Scientist: How does a helical binder grip a sheet that exposes aromatic rings among charged side chains? That is the problem posed by our target, a bacterial CSD (cold-shock domain) protein.

The target sequence is: MKQGTVKWFNADKGYGFITTEDGDVFVHFSAINKDGFKTLEEGEKVSLDVEEGDRGPQAANVTPVEG

The starting minibinder, 81 residues long, is: MSAQEVIRLAEDLIRELEEFGPDASDYLPIARDMLRDLRRLAAELAATGSSVTATKLRTAMRQFLDFRRFVKEWLARKRNQ

A model of the two together, with the target as the first chain:
Amino acid sequence: MKQGTVKWFNADKGYGFITTEDGDVFVHFSAINKDGFKTLEEGEKVSLDVEEGDRGPQAANVTPVEG
Amino acid sequence: MSAQEVIRLAEDLIRELEEFGPDASDYLPIARDMLRDLRRLAAELAATGSSVTATKLRTAMRQFLDFRRFVKEWLARKRNQ
Repeated sequence: MKQGTVKWFNADKGYGFITTEDGDVFVHFSAINKDGFKTLEEGEKVSLDVEEGDRGPQAANVTPVEG
Repeated sequence: MSAQEVIRLAEDLIRELEEFGPDASDYLPIARDMLRDLRRLAAELAATGSSVTATKLRTAMRQFLDFRRFVKEWLARKRNQ
């Protein structure tokens, strides 16, 4: 589990990037651990897992954190 | 960097993904969608001169460049495997 800051998220397209100490990680809306509308705001602090696969590192369990 | 330079980078990235093959299948549709948006916004700006459109285009260009950097790093890793 890592901490990151949302670099940007395109709510209309459902993807974006999260900046971590190990670099930028791609995030798809399906990885967002929120009830209701799954979106992120630029600058939002989150916790996440990074899953490695054939498609490269992907964000998972993206959960907002306080400040 | 101009919109036309970024559009060329998007065209080049799509060619790289097409040549890489099936492992790039999740990124190729995203790259194509970004290119379509870049072309649309650039044409709209040329036709209207709208400052709102110019801002949208700059945002789309920045977002594409982030995506491109990520994908090129992934491609480099795959080529080293």

Colleague: We can compare variants, each built on the baseline, the best design so far. All structures and binding outcomes here are computed, not measured.

Scientist: Is the binder with Gln63 to Ser and Phe70 to Trp worth pursuing?

Colleague: No, it is predicted to bind worse, so the baseline stands. Both positions lie in helix 3. Ser63 still rests against target Trp8. Trp70 keeps the old ring's contacts with target Phe17, Phe26 and Pro57 and adds Asp24 and Val25. These contacts don't explain the decline.

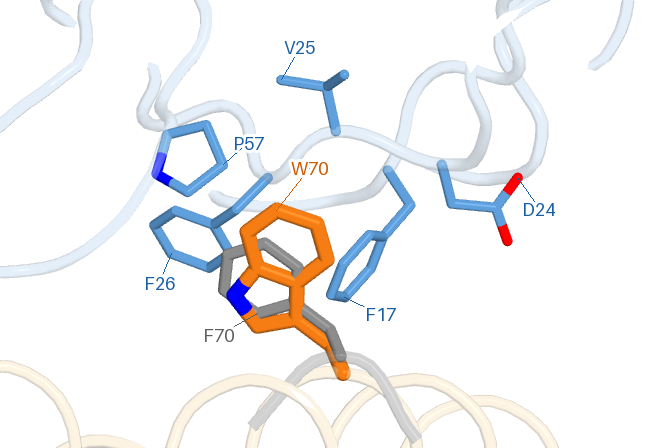
Phe70 to Trp beside target Phe17, Phe26 and Pro57, with the old side chain gray, the new one orange and target residues blue. In every panel, a dashed line is a polar contact in that particular model; the text goes by what most predictions agree on, which may be fewer bonds.

Scientist: Do Ile30 to Phe and Phe67 to Glu cost us anything in binding?

Colleague: Yes, predicted binding falls sharply, and we keep neither. In the baseline, Ile30 in helix 2 lies against target Tyr15 and Phe26, and Phe67 in helix 3 against target Phe17. The variant cannot be placed reliably, so its contacts are unknown. Crowding at 30 or burying a charge at 67 could be responsible.

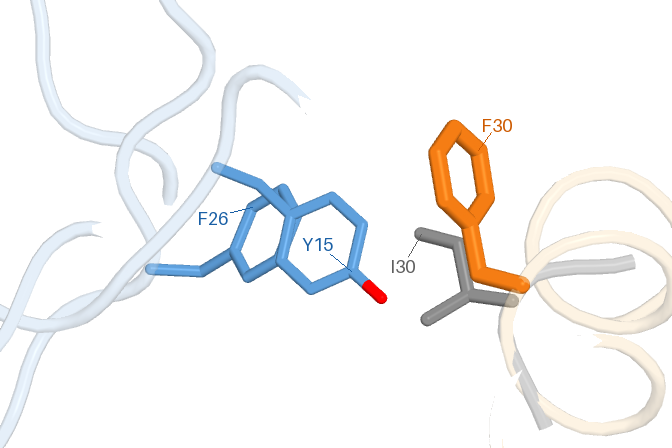
Ile30 to Phe, overlaid on the baseline pose, with target Tyr15 and Phe26.

Scientist: Tell me whether Asp23 to Ser with Tyr27 to Phe affects binding.

Colleague: It doesn't appear to in the predictions, so the baseline stays. Binder Asp23, in a loop, only grazes target Asp54 and Arg55, and serine makes no lasting contact. In helix 2, Tyr27 hydrogen-bonds to target Gln58 and the Arg55 backbone, whereas Phe27 simply leans on Arg55. That packing, and a new contact between binder Trp74 and target Asp54, may offset the lost bonds.

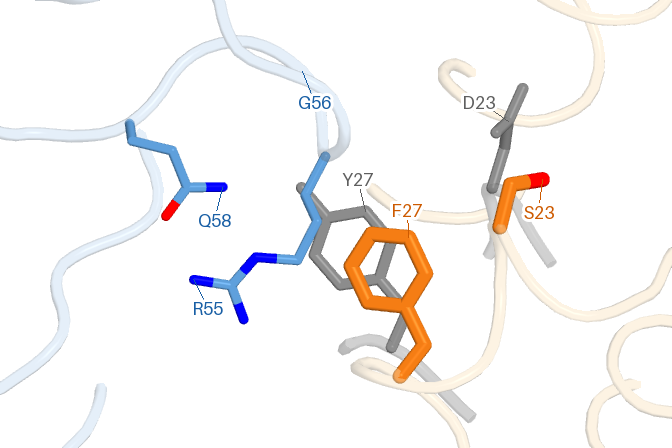
Tyr27 to Phe and Asp23 to Ser, with target Arg55, Gly56 and Gln58.

Scientist: Is Asp33 to Tyr worth taking further?

Colleague: No, modelled binding is weaker. Asp33, in helix 2, forms a salt bridge with target Lys13. Tyrosine still touches that lysine but has no charge, and binder Asp37 loses its own bridge to it. The bulky ring may cost binding by disrupting both pairings at once.

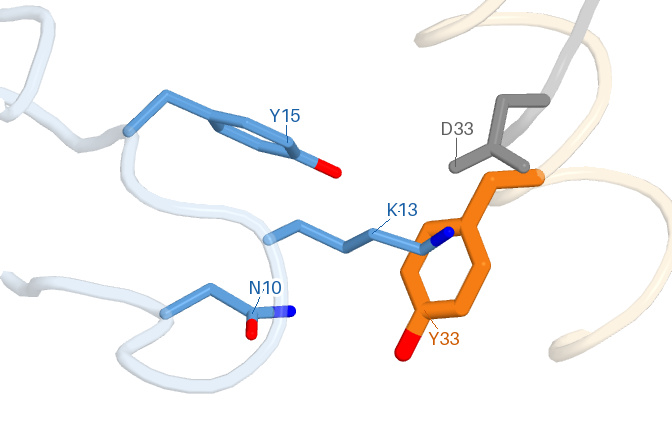
Asp33 to Tyr, with target Asn10, Lys13 and Tyr15.

Scientist: Is there a binding cost to Asp66 to Trp with Phe67 to Leu?

Colleague: Yes, a large predicted one, so both are dropped. Asp66, in helix 3, nestles against target Lys7 and Trp8, with a salt bridge to the first and a hydrogen bond to the second. Binder Phe67 meets target Phe17. The variant has no dependable pose, so I can only suspect that the new shapes fit this patch poorly.

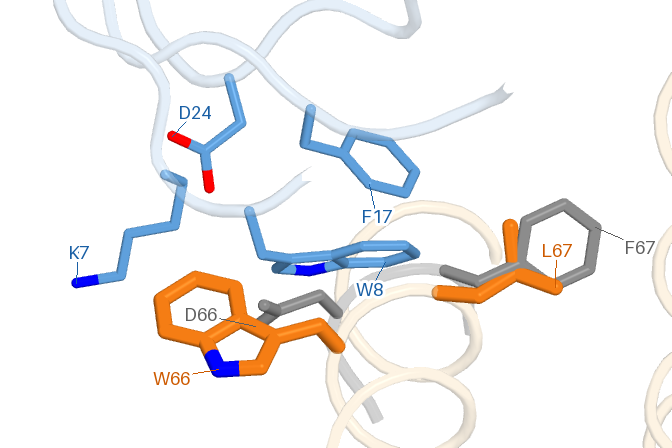
Asp66 to Trp and Phe67 to Leu, with target Lys7, Trp8, Phe17 and Asp24.

Scientist: Does Asp33 to Pro with Lys78 to Ala affect binding?

Colleague: It seems to: computed binding weakens, and the baseline stays. Pro33 loses hold of target Lys13, and Ala78, in helix 3, gives up a faint contact with target Asp54. Proline lacks the backbone hydrogen a helix needs and may distort helix 2, though the substitutions aren't separated.

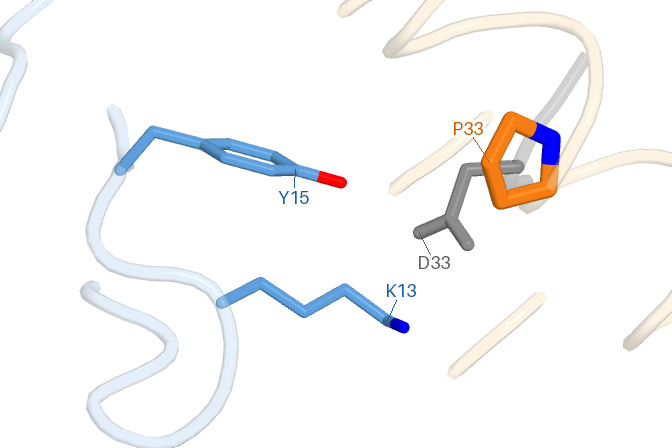
Asp33 to Pro, with target Lys13 and Tyr15.

Scientist: Is Ile30 to Met worth pursuing?

Colleague: Yes, it is predicted to bind better and becomes the baseline. Methionine meets the same target rings, Tyr15 and Phe26, but its unbranched, flexible chain may fit them more comfortably. Elsewhere, binder Arg62 gains a salt bridge to target Glu42, Gln63 a hydrogen bond to target Asn10, and Trp74 contact with target Asp54, while Asp33 stops packing against target Lys13.

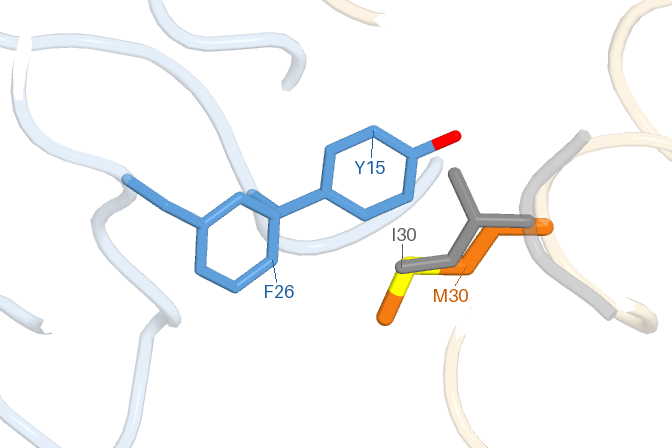
Ile30 to Met, with target Tyr15 and Phe26.

Scientist: Do Asp26 to Phe and Met34 to Gln cost us anything?

Colleague: No, predicted binding improves, and both helix 2 substitutions join the baseline. Position 26 gives up a salt bridge with target Arg55, but its new ring lies against target Phe26, His28 and Arg55. Gln34 trades methionine's packing against target Tyr15 for a hydrogen bond to it, and reaches target Lys13. Either could outweigh the losses elsewhere, which include the bridge from binder Arg62.

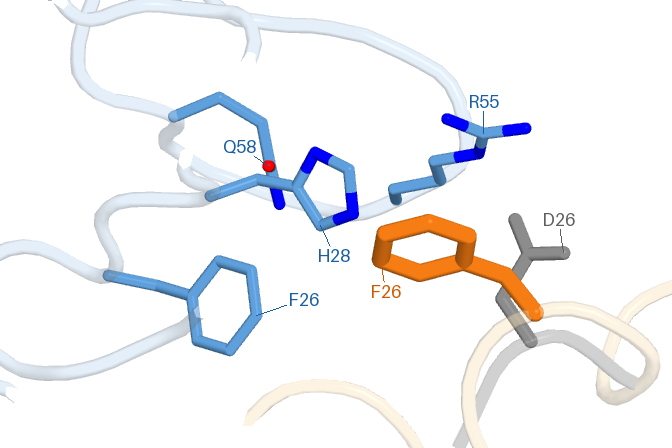
Binder Asp26 to Phe, with target Phe26, His28 and Arg55.

Scientist: Tell me whether Asp33 to Met with Asp66 to Ser changes binding.

Colleague: It seems to: modelled binding weakens greatly, so neither stays. Met33 touches target Lys13 without the salt bridge. Ser66 keeps the hydrogen bond to target Trp8 but loses the bridge to Lys7 and the packing against Trp8 and Phe17. Serine may be too small for that space, although both substitutions could contribute.

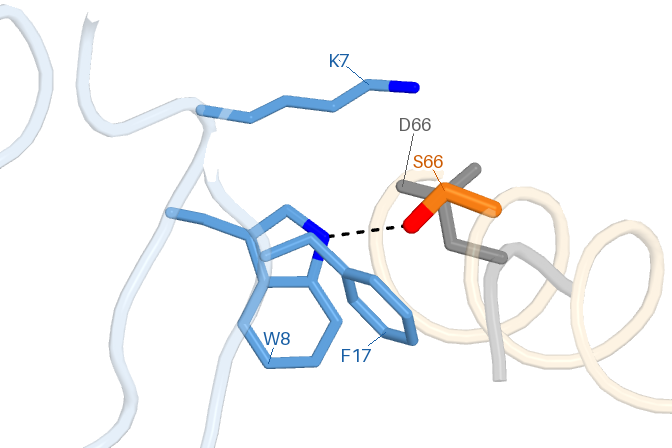
Asp66 to Ser, with target Lys7, Trp8 and Phe17.

Scientist: Should we pursue Gln63 to Arg with Asp66 to Phe?

Colleague: Not for binding; the prediction is about unchanged. Arg63 stays against target Trp8 but loses the hydrogen bond to Asn10. Phe66 gives up aspartate's polar bonds and spreads over target Lys7, Trp8, Phe17 and Asp24. Broader packing may compensate for the lost polar contacts, including the bridge from binder Asp37 to target Lys13.

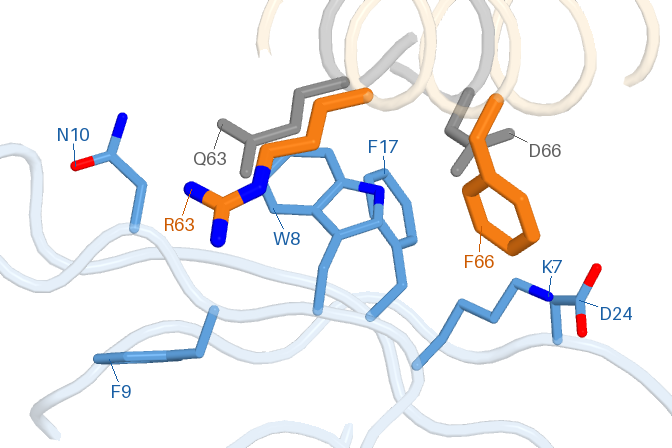
Asp66 to Phe and Gln63 to Arg, with target Lys7, Trp8, Asn10 and Phe17.

Scientist: Do we lose binding with Gln34 to Met and Phe70 to Tyr?

Colleague: Yes, by prediction, so the baseline holds. Met34 returns to packing against target Tyr15, losing the hydrogen bond and the contact with target Lys13. Tyr70 keeps phenylalanine's partners and adds hydrogen bonds to the backbone of target Arg55 and Pro57. Those may not repay stripping water from its hydroxyl, or the cost may lie at 34.

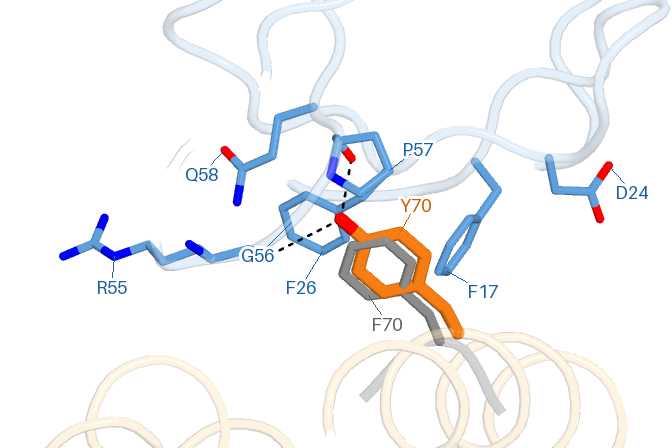
Phe70 to Tyr, with target Phe17, Phe26, Arg55 and Pro57.

Scientist: Does binder Phe26 to Tyr with Gln63 to Leu make a difference?

Colleague: Apparently so: computed binding weakens, and the pair is set aside. Tyr26 keeps contact with target Phe26 and Arg55 but not His28. Leu63 touches target Trp8 and Asn10, yet cannot make glutamine's hydrogen bond to the latter. Either loss might matter.

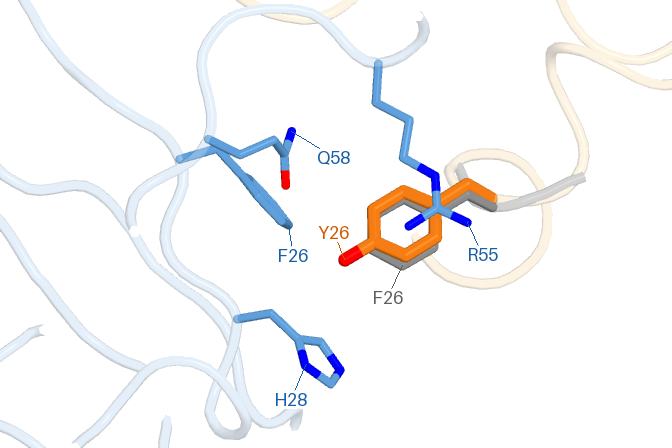
Binder Phe26 to Tyr, with target Phe26, His28 and Arg55.

Scientist: Is binder Phe26 to Tyr with Gln34 to Arg worth pursuing?

Colleague: Yes, it is expected to bind better and becomes the baseline. Tyr26 has the same partners as in the previous step. Arg34 keeps the contact with target Lys13 and the hydrogen bond to Tyr15, and now also lies against that ring. Binder Phe67 gains contact with target Tyr15 too. Since Tyr26 occurs in both steps, the difference probably comes from positions 34 and 63; its own effect remains unknown.

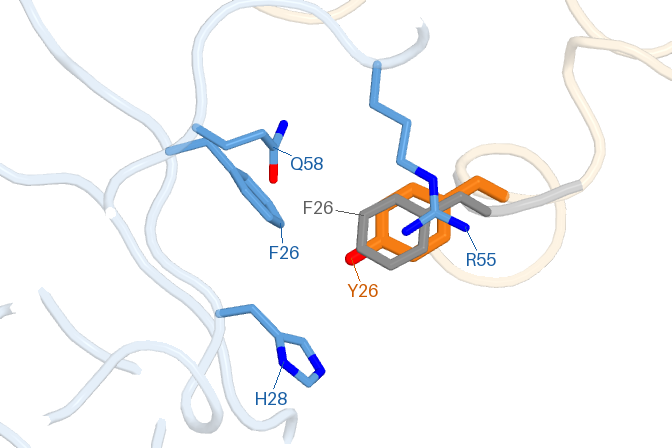
Binder Phe26 to Tyr, with target Phe26, His28, Arg55 and Gln58.

Scientist: Do Asp66 to Glu and Phe67 to Met cost us anything?

Colleague: Yes, much of the predicted binding is lost, and neither is kept. Met67 meets target Tyr15 as phenylalanine does. Glu66 retains the hydrogen bond to target Trp8 but loses the Lys7 salt bridge and the packing against Lys7, Trp8 and Phe17. That suggests fit matters more than charge alone at 66, though Met67 may share the blame.

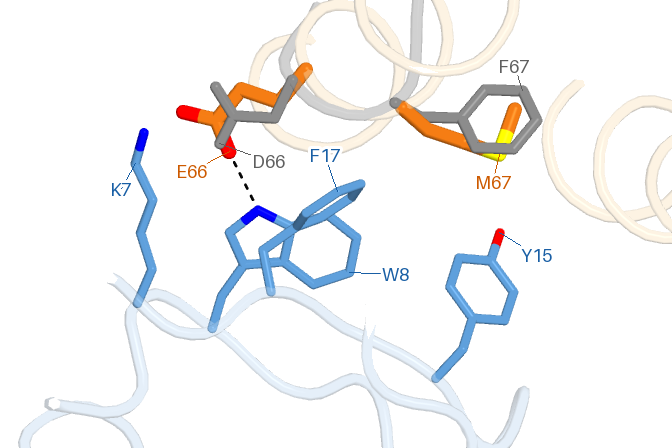
Asp66 to Glu and Phe67 to Met, with target Lys7, Trp8, Tyr15 and Phe17.

Scientist: Tell me whether Met30 to Ile affects binding in this baseline.

Colleague: It seems to: modelled binding is far weaker, so methionine stays. Isoleucine still touches target Tyr15 and Phe26. However, binder Arg34 no longer packs against target Lys13 and Tyr15, and Gln63 loses its hydrogen bond to target Asn10. I infer that the shape at 30 influences how both helices sit.

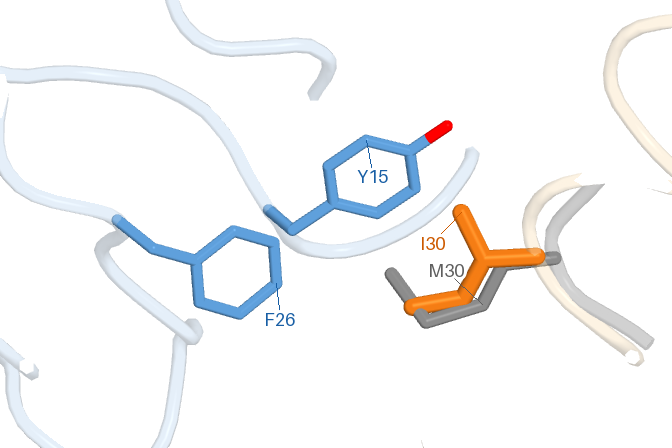
Met30 to Ile, with target Tyr15 and Phe26.

Scientist: Is Tyr26 to Ile with Tyr27 to Ser worth following up?

Colleague: No, it is predicted to bind far worse. Ile26 keeps target Arg55 but loses target Phe26. Ser27 merely brushes that arginine, without tyrosine's hydrogen bonds to its backbone and to target Gln58. Binder Phe70 also loses target Pro57. The smaller side chains probably leave this edge poorly covered.

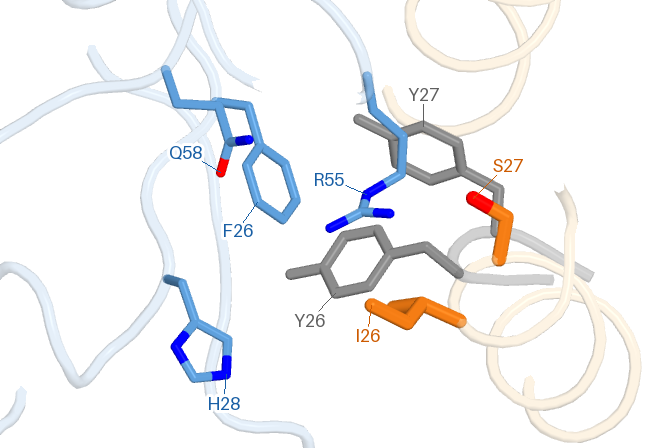
Tyr26 to Ile and Tyr27 to Ser, with target Phe26, Arg55 and Gln58.

Scientist: Is there any cost to Asp33 to Gly with Arg77 to Asn?

Colleague: No, predicted binding holds about level, and the baseline stays. Gly33 loses the salt bridge to target Lys13, and Asn77, in helix 3, loses a glancing contact with target Pro57. Binder Arg34 shifts its packing from target Tyr15 to Trp8. The bridge from 33 seems dispensable here, perhaps because binder Asp37 still pairs with that lysine.

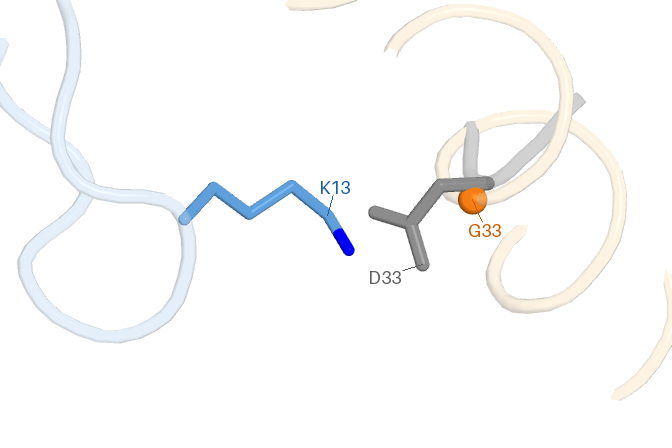
Asp33 to Gly, with target Lys13.

Scientist: Which design ranks best overall?

Colleague: The one with Asp26 to Tyr, Ile30 to Met and Met34 to Arg relative to the start. It is predicted to bind far better, with a confidently modelled interface.

Its sequence is: MSAQEVIRLAEDLIRELEEFGPDASYYLPMARDRLRDLRRLAAELAATGSSVTATKLRTAMRQFLDFRRFVKEWLARKRNQ

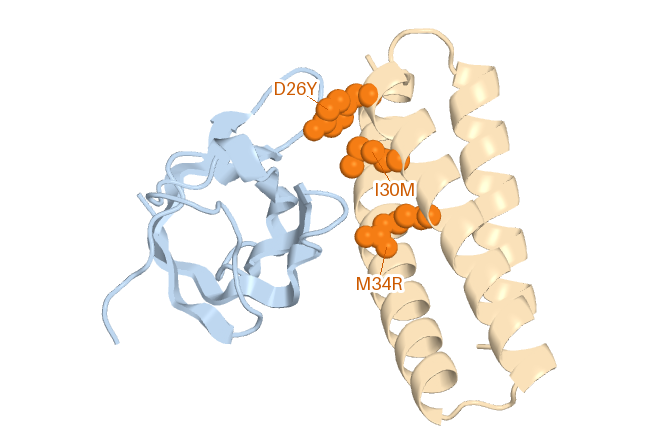
The whole final complex, with the target pale blue, the binder pale orange and side chains that differ from the start as orange spheres.

Scientist: So what does this target want from a binder?

Colleague: The predictions favor covering its aromatic face with well-fitted side chains and pairing the polar groups around it. On helix 2, the clearest preference is flexible Met30 over isoleucine, against target Tyr15 and Phe26. Paired substitutions also support aromatic rings at 26 and 27 beside target Arg55, and a long hydrogen-bonding residue at 34, such as arginine, against target Tyr15. Acidic side chains partner target Lys13, though Asp33 itself appears optional.

On helix 3, they favor Gln63 by target Trp8 and Asn10, phenylalanines at 67 and 70 on the aromatic face, and a residue at 66 that packs against target Trp8 and Phe17. Aspartate does that, and phenylalanine is tolerated alongside Arg63. Binder Trp74 and Lys78 meet the target loop at Asp54, and Arg69 pairs with target Asp24, though their individual worth is untested.

The predictions argue against tyrosine or proline at 33, shrinking 26 and 27 together, and replacing 66 and 67 together. Extra contacts or a conserved charge do not by themselves ensure better predicted binding.